# Side-chain replacements in an antibody Fv against a clostridial RNA-binding protein

Target, an RNA-binding protein from Clostridia: MEKRIMVGQIVKSKSGRDQGRYFLVSRISPEQKSVFLVDGDKRLLNNPKKKNLCHVQVTKMIAREIAEKIQKGVAPCDQEIKRYLKESKVD

Starting Fv: VH: QVQLVQSGAEVKKPGASVKVSCKASGYNFTGFSMNWMRQAPGQGLEWMGWIYDKGNWDTYADKFQGRVTFTLDTSISTAYMELSRLRSDDTAVYYCARLVFTDSGEKTDYWGQGTLVTVSS VL: DVVMTQSPLSLPVTLGQPASISCRSSQSELDDFSFNTLHWYLQKPGQSPQLLIYLVSKRASGVPDRFSGSGSGTDFTLKISRVEAEDVGVYYCMQIDQARSTFGQGTKLEIK

Folding the sequences together gives this model.
Amino acid sequence: MEKRIMVGQIVKSKSGRDQGRYFLVSRISPEQKSVFLVDGDKRLLNNPKKKNLCHVQVTKMIAREIAEKIQKGVAPCDQEIKRYLKESKVD
Amino acid sequence: QVQLVQSGAEVKKPGASVKVSCKASGYNFTGFSMNWMRQAPGQGLEWMGWIYDKGNWDTYADKFQGRVTFTLDTSISTAYMELSRLRSDDTAVYYCARLVFTDSGEKTDYWGQGTLVTVSS
Amino acid sequence: DVVMTQSPLSLPVTLGQPASISCRSSQSELDDFSFNTLHWYLQKPGQSPQLLIYLVSKRASGVPDRFSGSGSGTDFTLKISRVEAEDVGVYYCMQIDQARSTFGQGTKLEIK
Repeated sequence: MEKRIMVGQIVKSKSGRDQGRYFLVSRISPEQKSVFLVDGDKRLLNNPKKKNLCHVQVTKMIAREIAEKIQKGVAPCDQEIKRYLKESKVD
Repeated sequence: QVQLVQSGAEVKKPGASVKVSCKASGYNFTGFSMNWMRQAPGQGLEWMGWIYDKGNWDTYADKFQGRVTFTLDTSISTAYMELSRLRSDDTAVYYCARLVFTDSGEKTDYWGQGTLVTVSS
Repeated sequence: DVVMTQSPLSLPVTLGQPASISCRSSQSELDDFSFNTLHWYLQKPGQSPQLLIYLVSKRASGVPDRFSGSGSGTDFTLKISRVEAEDVGVYYCMQIDQARSTFGQGTKLEIK
């Protein structure tokens, strides 16, 4: 079954200087071929990294509480994004 | 009480730009997105995009990408929408709105009164 | 982008009779990551839109209980159990998908 990528989903970079690092998808381009990536640390909400989907590995992890805030019009903050990514890696 | 008060009606010529303001009061202006919609005469509602408190955190509908810019001035709790290279089919009422949909029990969906922008030769 | 399709576009109703408006989304994978982000608005003549139903089925503050919403997946319905004169206006469904909003075309409800 084909799954589309979602805002709030966790991805792993497959290329560039950030290869192997995890990010949260903050936005998806209208054509759904590019994603905007944040980590709450070096890639803040106001300066995401844009990557083509072919350059990320989509994981099954979704930051549900952060995604819910975005969908409901409440601004998430960079600290909660950083915390989510740190705690998920500890697993 | 929450209010969103928009700037007054404007008449513009094709090719010009318009900047509509939306002054917020009665709530913590930062921490919520501000949405912009428009409605051409006799037509349905159309979402233009939203902006969050940090500025560069914005999203535009594809139709308006490259022509619209949202900005905020948090010191006066005011949001702005600027639409450039106006055409006659940009004639519409433009709305700002704080759209928040939570189970908190607090009423959170608020709309400005609308700003008529007429683009005529 | 998501396309929201409302039916009917024009809805003449006799006072006191029920009314039903449907809204269909082109987005089909709402269940796994769905936050029930489908909302209904009423725009009365000469007014800004006002929220009626949020998160599919929840009534906004001050909305009478004759209004109800239901649905899941791609198909959603707004029902009015008994139409009153004050219900005249244009009804819009709106879905937020991937932090982008889309309105339906609107349904104009009139008393016949």

Numbering is sequential along each chain. Antibody residues carry HC (heavy chain) or LC (light chain), and unprefixed residues belong to the target.

The site centered on the helical stretch R64–K72 and the following G73–P76 loop. The HC met that loop and a patch around R27, L45 and N46, while the LC covered the helix and the N-terminal segment R4–V7. All structures and changes in binding were computed, not measured. Each candidate was made from and compared with the incumbent, the best design so far.

## HC W57Q + LC D32Y

HC W57 rested against S26, R27 and L45, whereas LC D32 only grazed K3. The calculation disfavored the pair. No reliable pose emerged, so the loss of the indole's broad packing surface was only a possible cause.

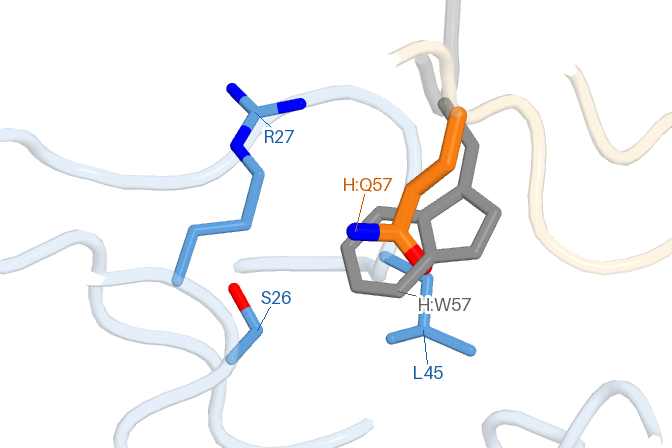
HC W57Q laid onto the incumbent's pose near S26, R27 and L45, with the old side chain gray, the new one orange and target residues blue. Here and below, any dashes link polar atoms that lie close in one sampled model; the text goes by what most predictions agree on, which may be fewer bonds.

## HC G55L + LC S101R

Neither original residue touched the target consistently. Predicted affinity rose sharply, and this candidate became the incumbent. HC L55 lay against L45 and I70, and LC R101 hydrogen-bonded to the Q71 backbone, although HC W57 left S26 and L45. Hydrophobic burial, the added hydrogen bond or both could have supplied the gain.

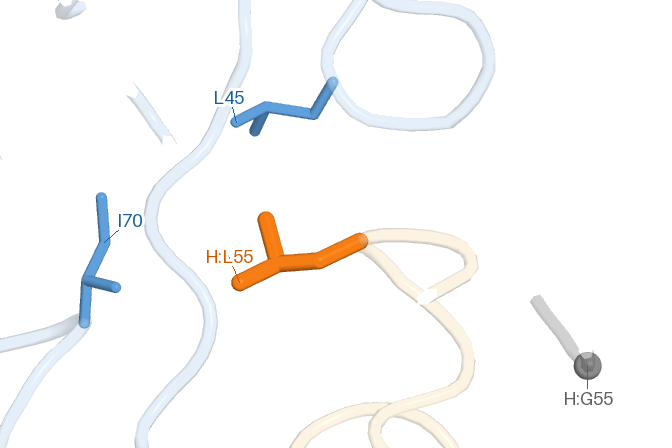
HC G55L beside L45 and I70, with the old binder laid onto the new pose.

## HC Y52Q + HC L55G

HC Y52 covered G73–A75 and hydrogen-bonded to the V74 and A75 backbone, while HC L55 touched L45 and I70. The candidate came out far behind in the prediction. Glutamine reached only A75, and glycine made no lasting contact. HC W57 picked up L45, I70 and P76, apparently without making up for the lost nonpolar surface.

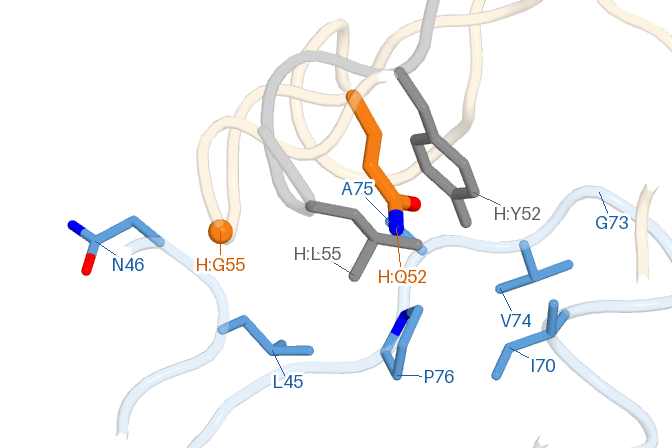
HC Y52Q + HC L55G with L45, I70 and the G73–P76 loop.

## LC I96S + LC A99F

Both positions engaged Q71, LC I96 by packing and LC A99 through a backbone hydrogen bond. The replacements were predicted to weaken binding greatly. Serine bonded to Q71 through its backbone, and phenylalanine reached V7, A67, I70 and Q71, but LC Q98 lost its bond to I5. The bulky ring may have shifted a closely fitted loop.

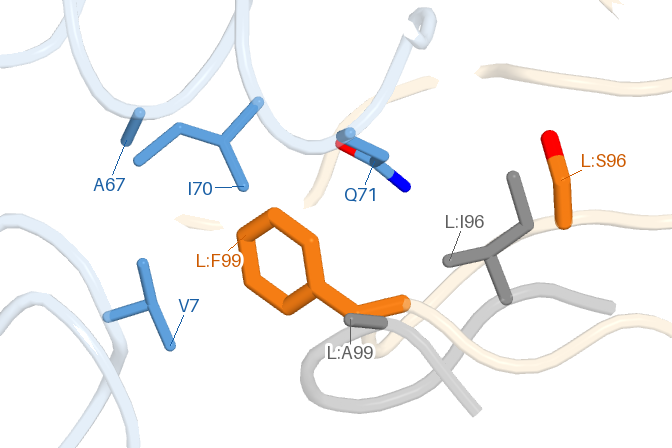
LC I96S + LC A99F with V7, A67, I70 and Q71.

## HC Y52T + HC W57H

HC Y52 lay along G73–A75, and HC W57 leaned on R27. Predicted affinity fell steeply. Histidine still met R27, but threonine lost touch with the target, and the backbone bond between HC G31 and A75 disappeared. A short side chain at HC 52 probably left the target loop poorly supported, though histidine may have contributed.

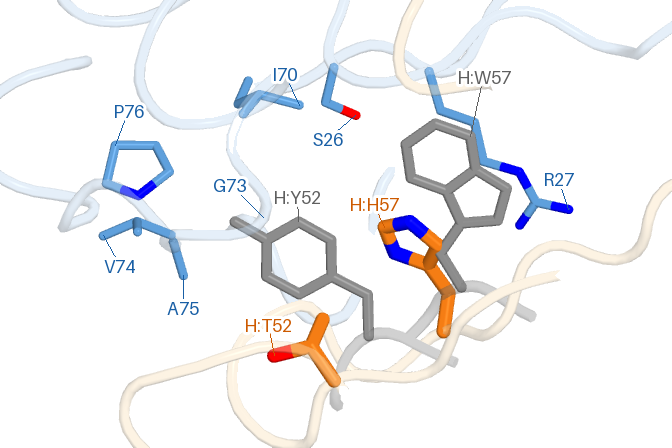
HC Y52T + HC W57H with R27, I70 and the G73–P76 loop.

## HC S33A + LC Q98G

HC S33 paired backbone to backbone with G73. LC Q98 hydrogen-bonded to the main chain of I5 and V7, touched M6 and bonded to Q71 through its own backbone. This candidate was expected to be a much weaker binder. Its pose was uncertain, but glycine removes the side-chain amide and adds flexibility, either of which could have loosened the LC's hold.

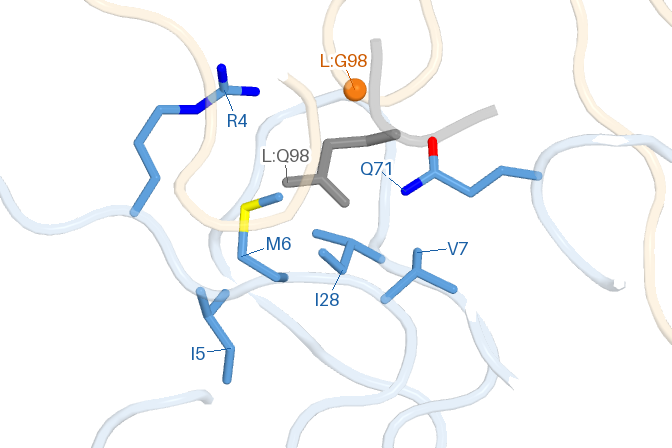
LC Q98G laid onto the incumbent's pose near I5, M6, V7 and Q71.

## HC S33Y + HC K54L

HC S33 held the G73 backbone, and HC K54 sat against A75. The prediction placed the pair behind the incumbent. Tyrosine covered G73 and A75, leucine merely brushed N46, and the bond from HC G31 to A75 was lost. The ring may have been too large for the close approach that backbone pairing requires.

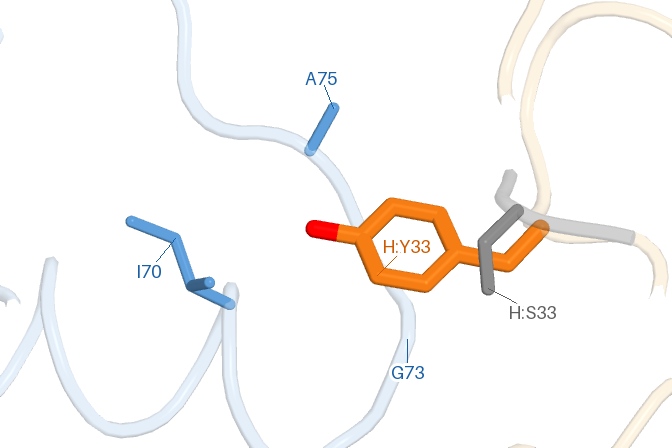
HC S33Y with I70, G73 and A75.

## HC S33D + LC F33Y

HC S33 bonded to G73, while LC F33 contacted M6, K60 and I62. Predicted affinity fell. Aspartate kept the backbone bond and pressed against G73, and tyrosine met M6 and R64. Placing a carboxylate against an uncharged loop may have carried a desolvation cost, although the replacements were not separated here.

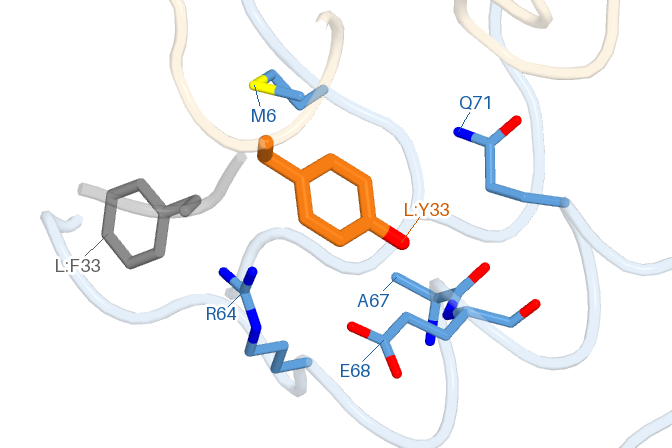
LC F33Y near M6 and R64, with the old binder laid onto the new pose.

## HC G31A + HC Y52L

HC G31 paired with the A75 backbone, and HC Y52 both covered and hydrogen-bonded to the same loop. The calculation favored this candidate, which became the incumbent. Alanine preserved the backbone bond, leucine touched G73, HC L55 gained A75 and HC W57 gained I70. The tyrosine's hydrogen bonds thus seemed dispensable here, perhaps because a compact hydrophobic residue let its neighbors settle closer.

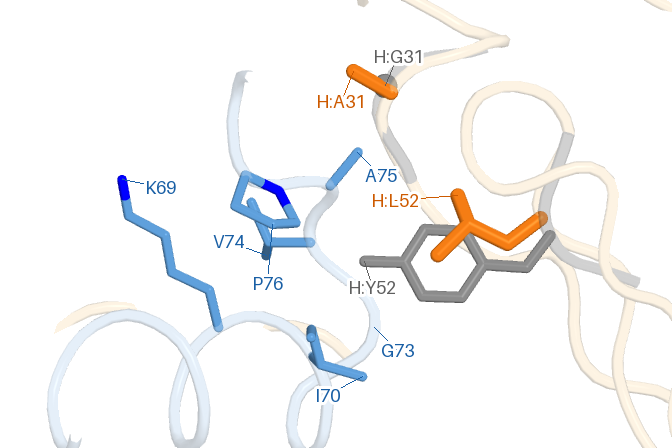
HC G31A + HC Y52L with I70, G73, V74 and A75.

## HC N56L + LC Q98W

Both amides hydrogen-bonded to target backbone, HC N56 at N46 and LC Q98 at I5 and V7. Replacing them was strongly disfavored by the calculation. Leucine still touched N46, and tryptophan spread over V7, A67, I70 and Q71, but the amide bonds were gone, as was the bond from LC A99 to Q71. Nonpolar contact apparently could not substitute for them.

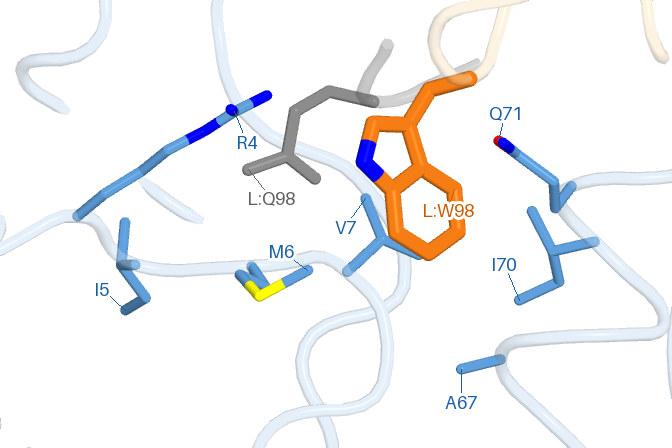
LC Q98W with I5, V7, A67, I70 and Q71.

## LC F33Y

In the incumbent, LC F33 rested on I62. Adding the hydroxyl left predicted affinity essentially unchanged, and it was not retained. Tyrosine kept I62 and also reached R64. This tolerance suggested that HC S33D had caused the earlier paired loss, albeit in a different background.

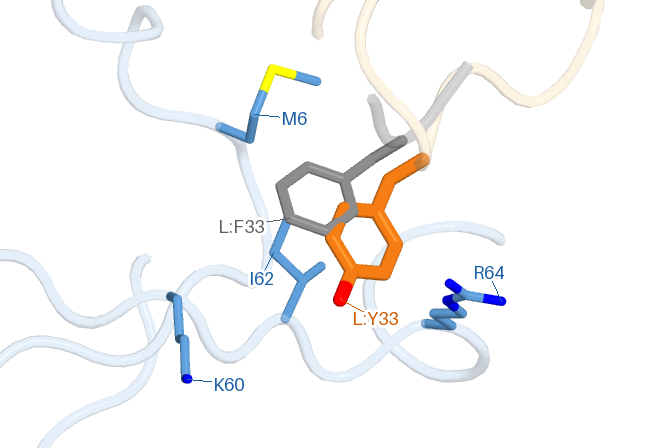
LC F33Y with M6, K60, I62 and R64.

## HC N56S + LC D97T

HC N56 engaged N46 and R27, and LC D97 formed a salt bridge with R4. A far weaker binder was predicted. Serine kept only its backbone bond to R27, while threonine lost R4 and scarcely reached Q71. Losing either the N46 contact or the charge pair could have explained the drop.

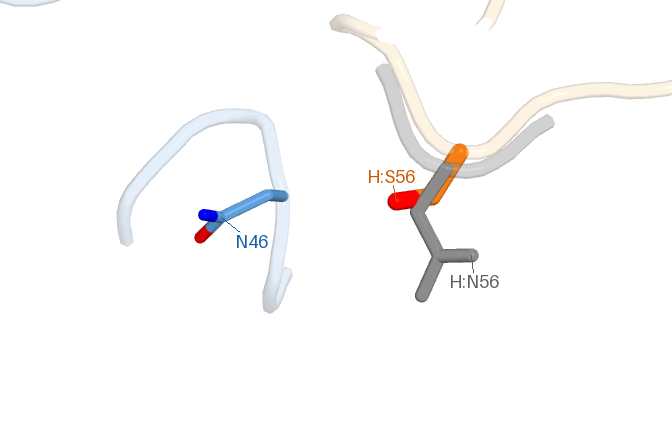
HC N56S beside N46.

## HC K54Y

HC K54 lay against A75. The candidate came out about level in the prediction, so the incumbent stood. Tyrosine also met A75, suggesting that a ring could serve as well as lysine's aliphatic stem. HC L55 lost L45 and I70 without an evident penalty, which the contacts did not explain.

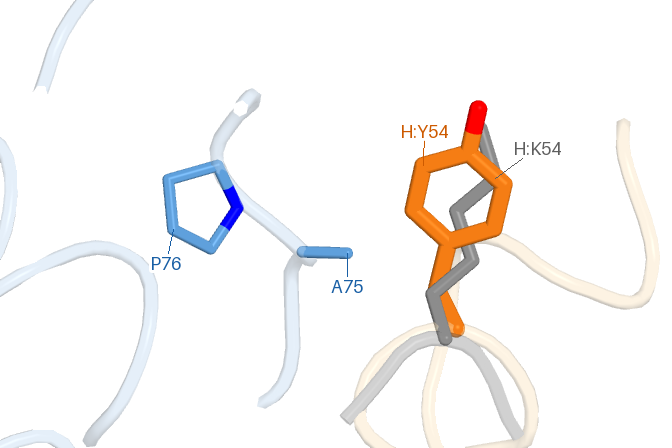
HC K54Y beside A75 and P76.

## HC K54H + LC Q27F

HC K54 contacted A75, and LC Q27 by now only skimmed R4. Together the replacements were predicted to weaken binding. Histidine retained A75 and phenylalanine lay against R4, so the contacts offered no clear reason.

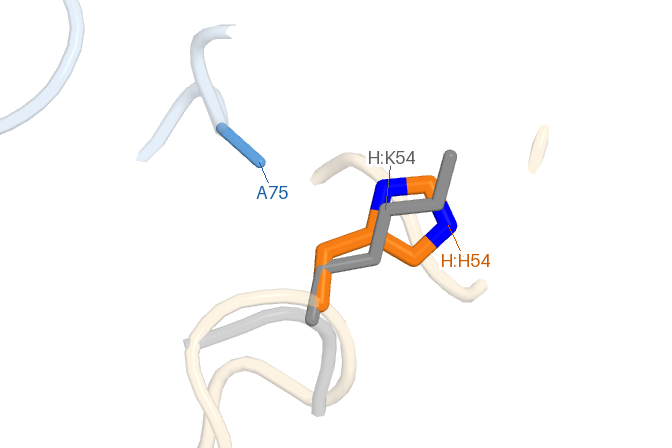
HC K54H beside A75.

## HC W50F

The indole of HC W50 abutted G73. Predicted affinity rose, and the replacement was carried forward. Phenylalanine itself made no persistent target contact, but packing appeared between LC Q27 and R4, LC F35 and A67, and LC Q98 and V7. The smaller ring probably allowed the target to seat more closely against the LC.

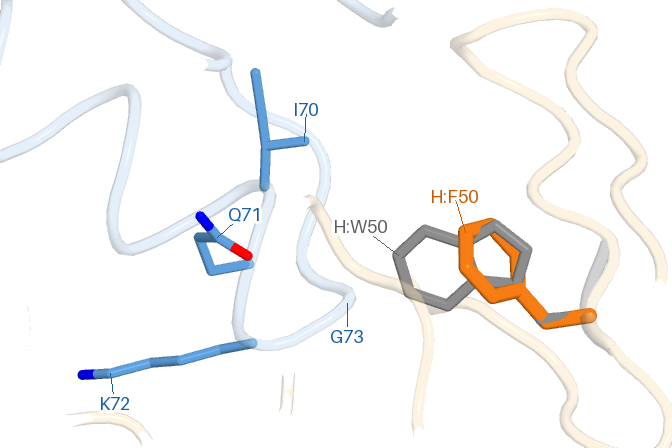
HC W50F with I70, Q71, K72 and G73.

## HC F32Y + HC K54L

HC F32 touched V74, and HC K54 touched A75. The calculation showed no clear preference, and the incumbent was kept. Both new side chains preserved those contacts, consistent with positions that accept more than one source of nonpolar surface.

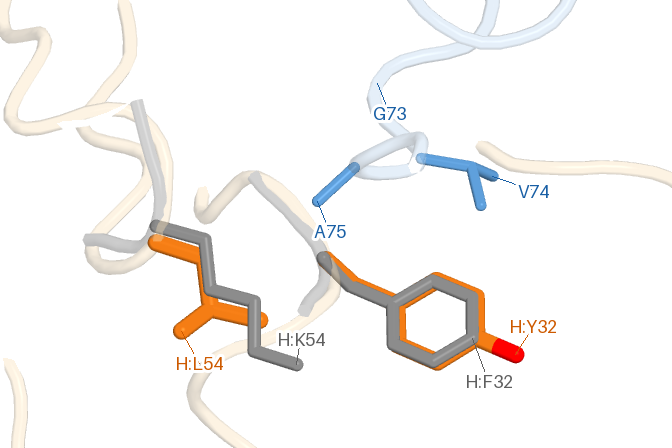
HC F32Y + HC K54L with G73, V74 and A75.

## HC G31A + HC W50F + HC Y52L + HC G55L + LC S101R

The best design combined these replacements. It had a confidently modelled interface and was expected to be a much stronger binder than the starting Fv.

Final Fv: VH: QVQLVQSGAEVKKPGASVKVSCKASGYNFTAFSMNWMRQAPGQGLEWMGFILDKLNWDTYADKFQGRVTFTLDTSISTAYMELSRLRSDDTAVYYCARLVFTDSGEKTDYWGQGTLVTVSS VL: DVVMTQSPLSLPVTLGQPASISCRSSQSELDDFSFNTLHWYLQKPGQSPQLLIYLVSKRASGVPDRFSGSGSGTDFTLKISRVEAEDVGVYYCMQIDQARRTFGQGTKLEIK

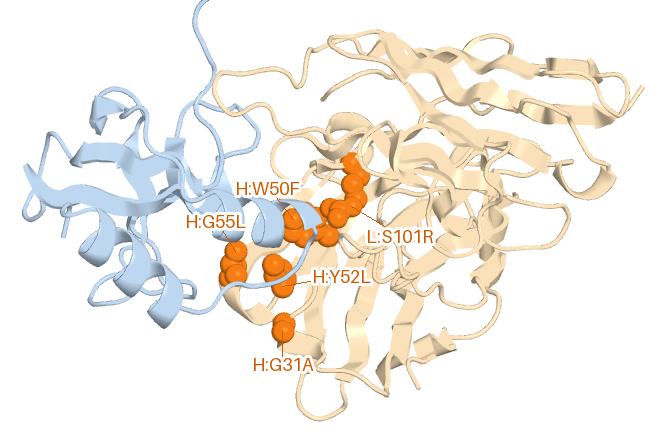
The final complex, with the target pale blue, the binder pale orange and side chains that differ from the start as orange spheres.

The predictions favored a binder that hydrogen-bonded to the target's exposed backbone. Small, uncharged residues at HC 31 and HC 33 paired with A75 and G73, the amide of HC N56 held N46, and that of LC Q98 held I5 and V7. LC R101 reached the backbone at the helix end, at K72 in the final model, and LC D97 supplied an acidic partner for R4.

Around these anchors, the favored designs placed leucine at HC 52 and HC 55, tryptophan at HC 57 against R27 and I70, and aromatic rings at LC 33 and LC 35 over M6 and I62. Phenylalanine was preferred to tryptophan at HC 50, the only gain traced to a single replacement. HC 32 and LC 33 tolerated tyrosine, and HC 54 tolerated tyrosine or leucine.

On the evidence of paired replacements, the predictions argued against removing the amides or the salt bridge, placing smaller polar residues at HC 52, HC 57 or LC 96, adding bulk or negative charge at HC 33, and putting large rings at LC 98 or LC 99.